Student: The target is a UPF0033 domain-containing protein, with this sequence: MTATGDPFPQPAKTLDCVGLYCPEPVFRTREEITSVPVGQILEVLADDPASESDIKSWAKHAGHELISIEKVKGGFRFLIRRLV

The starting minibinder has this sequence: NEEAEARRILADIDAEFVRYFEERVPEYQRLNEERLARAMREGSEAERRRVLRLFLGYQRFARLARERIREWRREQ

The predicted pose of the binder on its target:
């Protein structure tokens, strides 16, 4: 559930980084988010444990909003709102 | 082809990429070594194979990134 009561925010795009290794997921995320309209959400899937802190750090560095990191079977699901 | 994909990502780097990557390299190395050591000590066979694959992927990407950064710097 989001802060607004929406139980599942709808991403505009999904980037699949499962099987890829840090820092490759973060740099693919950097590329992909430019195709997401400002204000909309990129979903990123990754299974490298280092990606949790790396993508979080990058989103802050790049000025985007990390909405959530969810631990899922075999990895992580990130929702990142493009702000700029 | 994993190497070709890494080279594609690295083809168009800039000062922001280089600064972020080089700042993070020590943490990437530390986390990957710790992850591998833990998997070898405590992991199932499947987890050991997965973590080794991820570790080798890191090593390949980091090598290609260092080579590309060296080239990028000569161009500056």
């Amino acid at each position: 559930m989001t802060a607004t009561g929406d139980p599942f925010p709808q991403p505009a795009k999904t980037l699949d980084c499962v099987g890829l290794y840090c820092p490759e997921p973060v740099f693919r995320t950097r590329e992909e988010i430019t195709s997401v309209p400002v204000g909309q959400i990129l979903e990123v899937l990754a299974d490298d444990p280092a990606s949790e802190s790396d993508i979080k750090s990058w989103a802050k560095h790049a000025g985007h909003e990390l909405i959530s990191i969810e631990k899922v079977k075999g990895g992580f699901r990130f929702l990142i709102r493009r702000l700029v | 082809n994993e190497e070709a994909e890494a080279r594609r990502i690295l083809a168009d780097i800039d000062a922001e990429f280089v600064r972020y990557f080089e700042e993070r390299v020590p943490e990437y190395q530390r986390l990957n070594e710790e992850r591998l050591a833990r998997a070898m000590r405590e992991g199932s066979e499947a987890e050991r194979r997965r973590v080794l694959r991820l570790f080798l992927g890191y090593q390949r990407f980091a090598r290609l990134a260092r080579e590309r950064i060296r080239e990028w710097r000569r161009e500056q």

All structures and outcomes here come from computational prediction, not from laboratory measurement.

What happens with Y to M at position 58 of the binder?

Tutor: The calculation disfavors it. Y58, in binder helix 3, rests against target P23. The methionine candidate cannot be placed reliably on the target, so the cause is unclear. The starting design remains the parent, the best so far, on which changes are made.

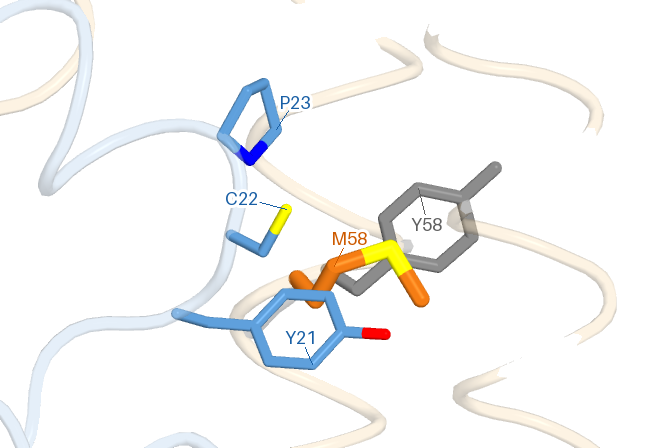
Y to M at position 58, overlaid on the parent's pose near target Y21, C22 and P23, with the old side chain gray, the new one orange and target residues blue. Here and below, any dashes link polar atoms that lie close in one sampled model; only those that persist from model to model count as bonds in the text.

Student: What about D to G at position 12 with F to M at position 17?

Tutor: Predicted affinity rises, and this becomes the parent. In the binder's loop, D12 only grazes target R30, whereas G12 hydrogen-bonds to it through the backbone. In helix 2, flexible M17 keeps the old contact with target F27 and also reaches R30. Either change could be responsible.

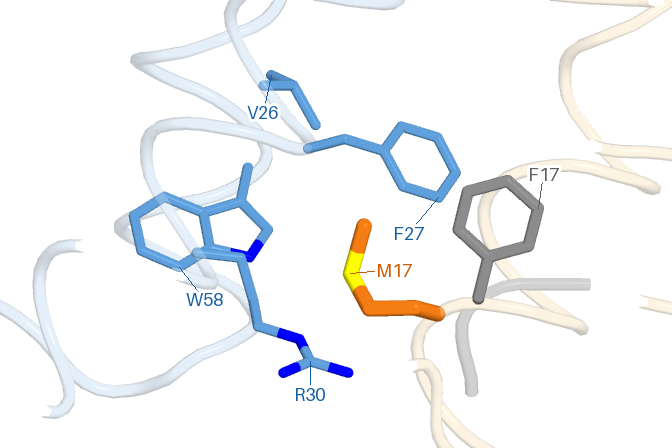
F to M at position 17, with target V26, F27, R30 and W58.

Student: And N to M at position 32?

Tutor: It is predicted to be damaging. N32, in binder helix 2, lies against target Y21. A short polar amide may suit that loop better than a long nonpolar chain, but there is no dependable model of this complex to check.

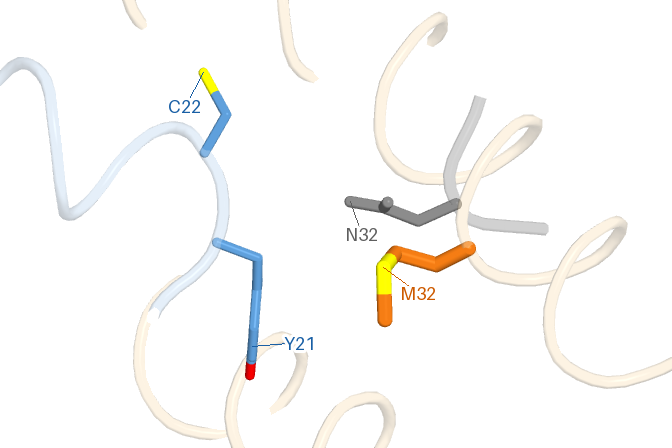
N to M at position 32, beside target Y21 and C22.

Student: How about N to L at position 32 with F to Y at position 61?

Tutor: Predicted affinity falls sharply. In the parent, N32 meets target Y21, while F61 in helix 3 covers target P23, E24 and F27. The candidate's placement is uncertain, and I cannot separate losing the amide from adding a hydroxyl to the ring.

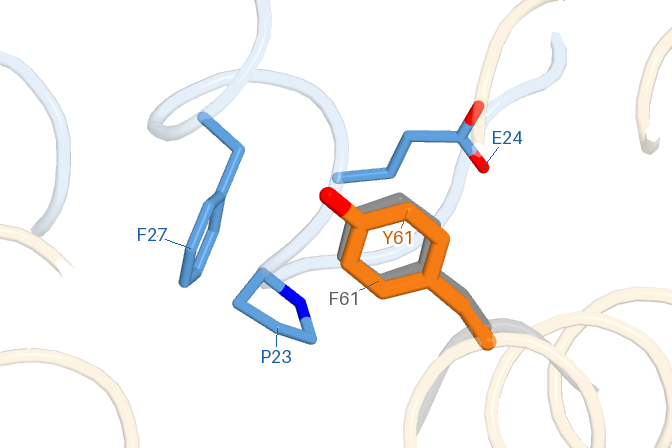
F to Y at position 61, overlaid on the parent's pose near target P23, E24 and F27.

Student: What does E to F at position 16 do?

Tutor: The calculation strongly favors it, so it is carried forward. E16, early in binder helix 2, merely brushes target H61 and A62. Phenylalanine settles against target S57, W58 and H61, and binder M17 extends to target V26 and W58. Covering this aromatic patch probably outweighs the lost salt bridge between binder D14 and target R30.

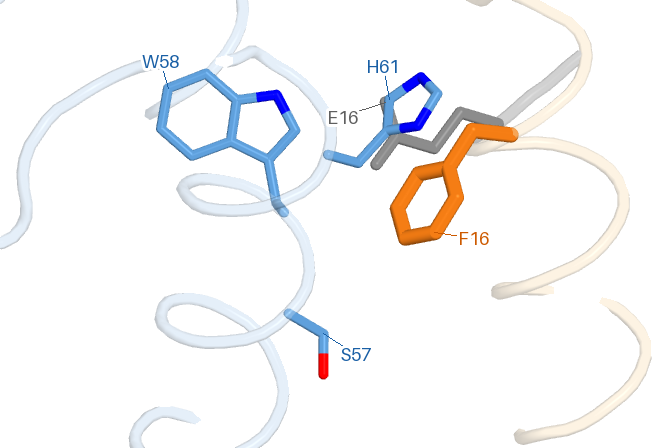
E to F at position 16, with the old binder overlaid on the new pose near target S57, W58 and H61.

Student: Suppose we combine F to L at position 21 with L to F at position 54?

Tutor: That is predicted to be very damaging. Binder F21 spans target P23 and F27, but the smaller leucine reaches only F27. Position 54 contacts target Y21 either way. Helix 1 also loses some contacts, and neither change can be blamed alone.

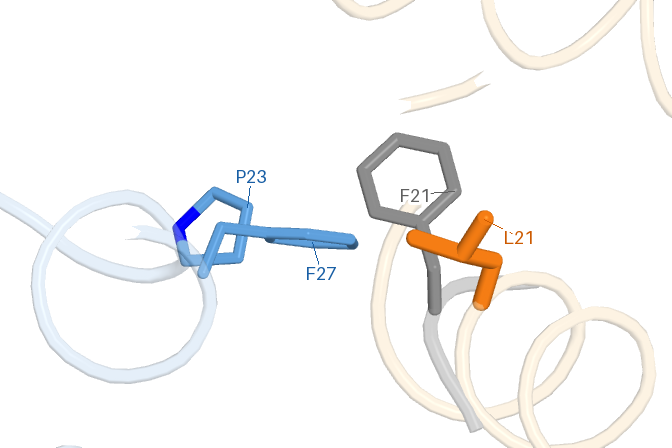
F to L at position 21, with target P23 and F27.

Student: What about E to W at position 5?

Tutor: Predicted affinity falls. E5, in binder helix 1, forms a salt bridge with target R28. Tryptophan leans on target E24 and R28 instead, while binder M17 loses target V26 and W58. The bulky ring may disturb the fit farther along.

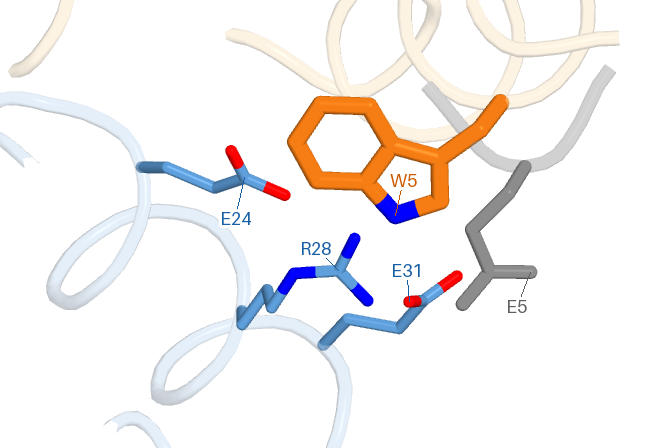
E to W at position 5, near target E24, R28 and E31.

Student: And I to D at position 13?

Tutor: It is strongly disfavored by the calculation. I13, in the binder's loop, sits against target F27, whereas aspartate finds no lasting partner. The hydrogen bond from binder G12 to target R30 also disappears. A short, charged side chain seems a poor cover for that ring.

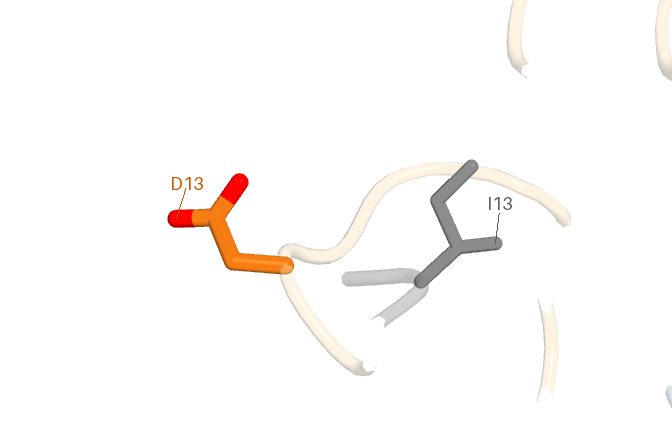
I to D at position 13, with the old binder overlaid on the new pose and no target residue near enough to draw.

Student: How does I to Q at position 9 fare alongside M to Q at position 17?

Tutor: Predicted affinity drops steeply. Binder I9 presses against target R28 and E31, but Q9 only skims that helix. Binder Q17 hydrogen-bonds to target R30 yet gives up methionine's contacts with target V26, F27 and W58. Lost nonpolar packing is a plausible cause, though each change's share is unknown.

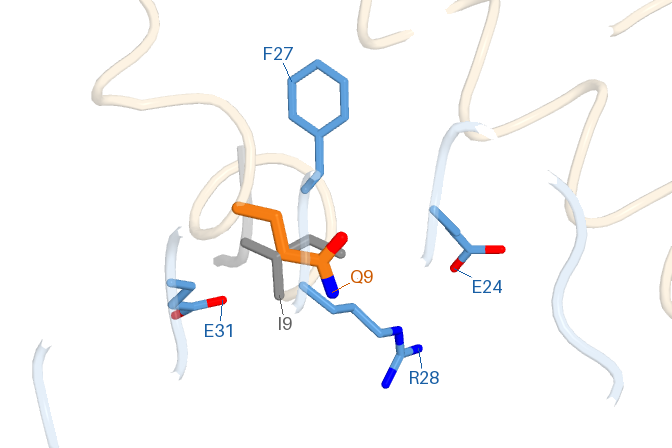
I to Q at position 9, with target E24, F27, R28 and E31.

Student: What about I to Q at position 13?

Tutor: It is predicted to be highly damaging. Glutamine retains the contact with target F27, hydrogen-bonds to its backbone and reaches R30. However, binder F16 loses target S57 and W58. As with aspartate, a polar residue here appears to unsettle the neighboring aromatic packing.

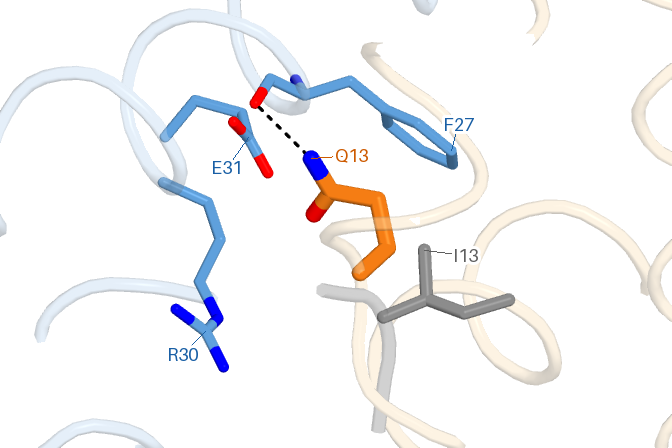
I to Q at position 13, near target F27, R30 and E31.

Student: And I to E at position 9?

Tutor: The calculation disfavors it. Glutamate gains a salt bridge with target R28, which isoleucine simply touches, but also approaches the negative charge of target E24. Binder R8 loses its salt bridge with target E31 too. Those costs may exceed the gain.

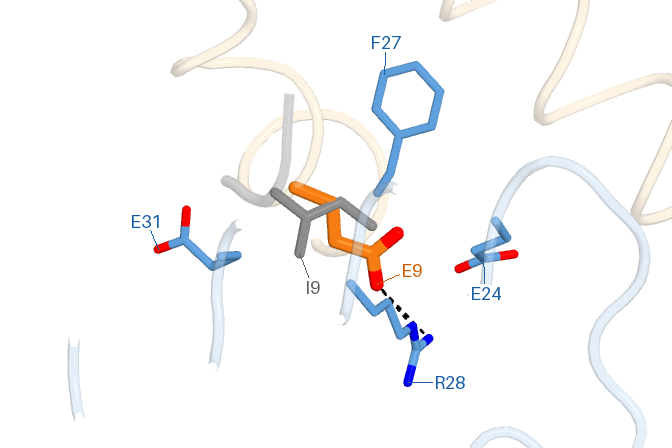
I to E at position 9, with target E24, F27, R28 and E31.

Student: What follows from F to M at position 61?

Tutor: A large fall in predicted affinity. Methionine keeps target E24 and F27 but misses P23, and binder I13 loses target F27. The broad, rigid phenyl ring probably fills this site in a way a flexible chain cannot.

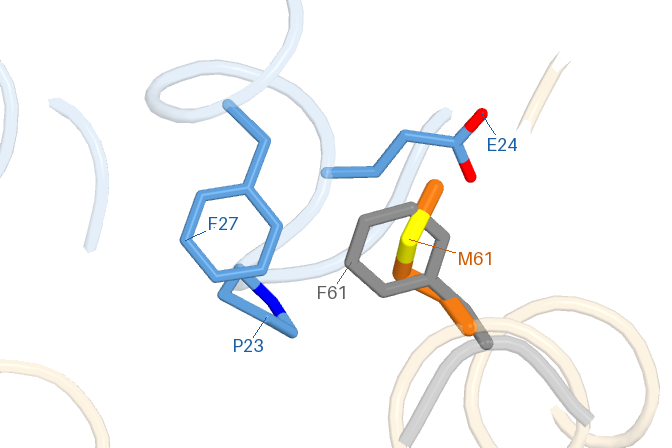
F to M at position 61, beside target P23, E24 and F27.

Student: How about E to R at position 5?

Tutor: It is predicted to be tolerated, with essentially no difference, so the parent stays. The salt bridge with target R28 gives way to contact between like-charged arginines, suggesting that this bridge contributes little.

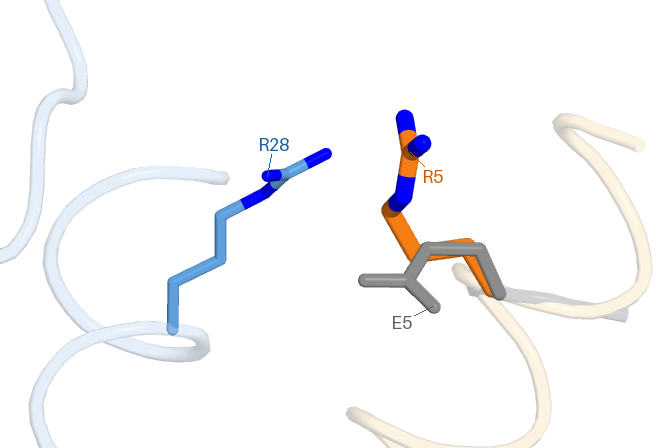
E to R at position 5, next to target R28.

Student: What does Y to L at position 20 do?

Tutor: It is predicted to be advantageous and joins the parent. Y20, in binder helix 2, touches target D54 and S57 and hydrogen-bonds to D54. Leucine instead meets target V26, while binder L31 gains target A50. A compact nonpolar contact may be worth more here than the hydrogen bond.

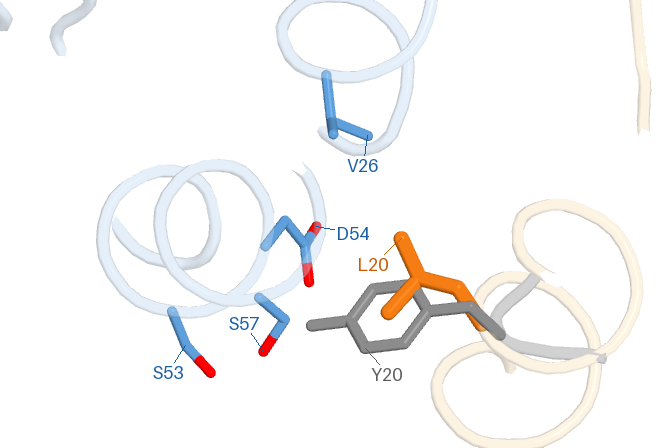
Y to L at position 20, with target V26, S53, D54 and S57.

Student: And M to S at position 17 together with L to A at position 20?

Tutor: Predicted affinity declines. Serine keeps target F27 but loses V26 and R30, and alanine has no stable contact to replace leucine's with target V26. These side chains are probably too short, although their effects are not separated.

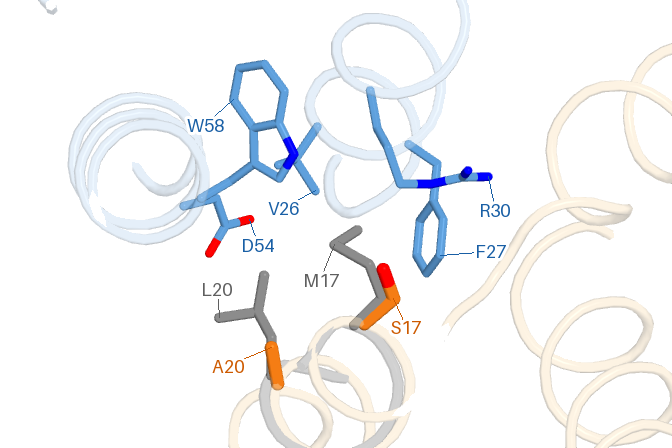
M to S at position 17 and L to A at position 20, near target V26, F27, R30, D54 and W58.

Student: What about Y to F at position 28 with Y to A at position 58?

Tutor: The calculation favors the pair, and both are carried forward. Binder F28 keeps tyrosine's contacts with target C22, P23, A50 and D54, minus the hydrogen bond to D54. Position 58 shifts from target P23 to Y21, and binder R35 gains a hydrogen bond to the backbone of target L20. Neither change earns sole credit, but tyrosine at 58 is dispensable in this setting, despite the methionine result.

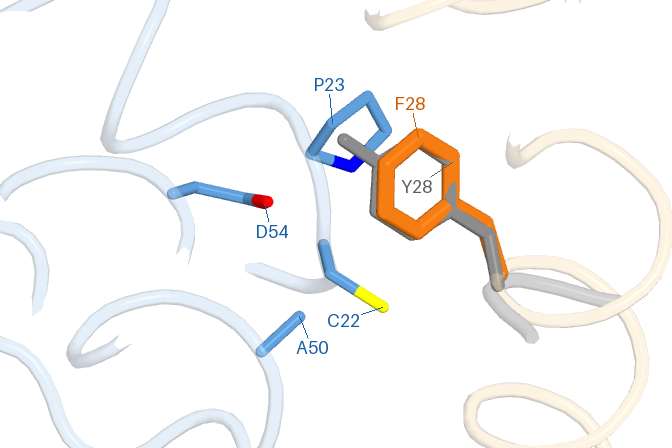
Y to F at position 28, with target C22, P23, A50 and D54.

Student: How does F to S at position 16 fare?

Tutor: It is predicted to be damaging. Phenylalanine covers target S57, W58 and H61, while little serine makes no persistent contact. This supports the idea that the patch rewards a large nonpolar surface.

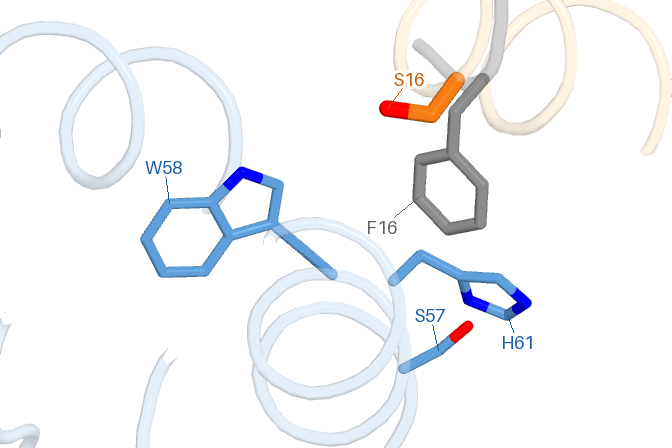
F to S at position 16, beside target S57, W58 and H61.

Student: And M to R at position 17 with R to H at position 35?

Tutor: The calculation heavily disfavors them. Binder R17 forms a salt bridge with target E31, but loses target V26 and W58 and brings positive charge beside R30. Binder H35 hydrogen-bonds to target Y21 but lacks arginine's salt bridge with target D47 and bond to the target's L20 backbone. Either set of losses could matter.

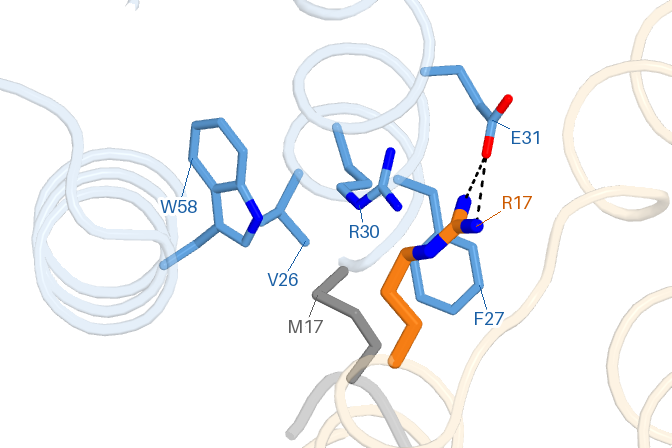
M to R at position 17, with target V26, F27, R30, E31 and W58.

Student: What about G to W at position 12 with L to F at position 54?

Tutor: Predicted affinity falls a long way. Binder W12 keeps the backbone bond to target R30, and F54 adds target L20 to leucine's contacts with G19 and Y21. Elsewhere, binder M17, F28 and L31 lose target W58, D54 and C22, respectively. Extra bulk may displace helix 2. Both candidates containing F54 do badly, but neither isolates it.

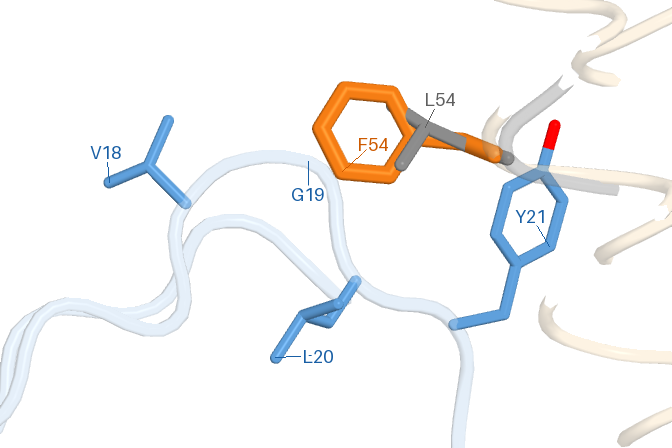
L to F at position 54, near target V18, G19, L20 and Y21.

Student: Which design comes out best overall?

Tutor: The current parent, which the calculation strongly favors over the start. It carries G12, F16, M17, L20, F28 and A58, and its complex is modelled with confidence.

Its sequence is: NEEAEARRILAGIDAFMVRLFEERVPEFQRLNEERLARAMREGSEAERRRVLRLFLGAQRFARLARERIREWRREQ

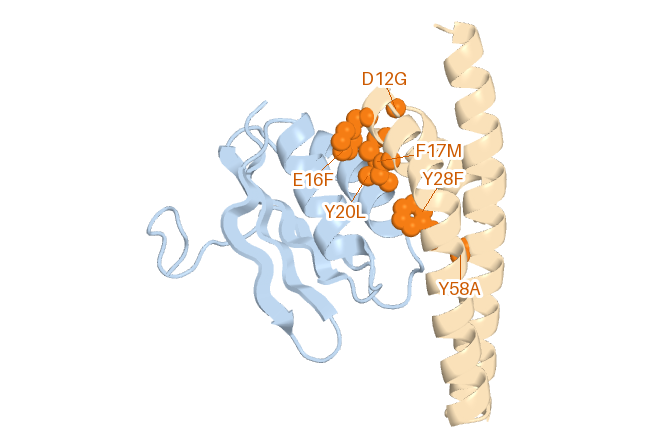
The whole final complex, with the target pale blue, the binder pale orange and side chains that differ from the start as orange spheres.

Student: So what does this target want from a binder?

Tutor: The predictions favor nonpolar cover over target P23, V26, F27 and W58. On the binder, that means isoleucine at 9 and 13, phenylalanine at 16 and 61, and leucine at 20. Paired changes also support glycine at 12, methionine at 17, phenylalanine at 21 and 28, and alanine at 58, though less directly. Around target Y21 and D47, the preferred design keeps polar contacts through binder N32 and R35.

Binder position 5 accepts either charge, but tryptophan there is disfavored. The predictions also argue against polar replacements at 9, 13 and probably 17, serine at 16, methionine at 32, 58 or 61, and added bulk at 12 and 54 together. In these candidates, a new hydrogen bond or salt bridge generally fails to make up for lost nonpolar packing.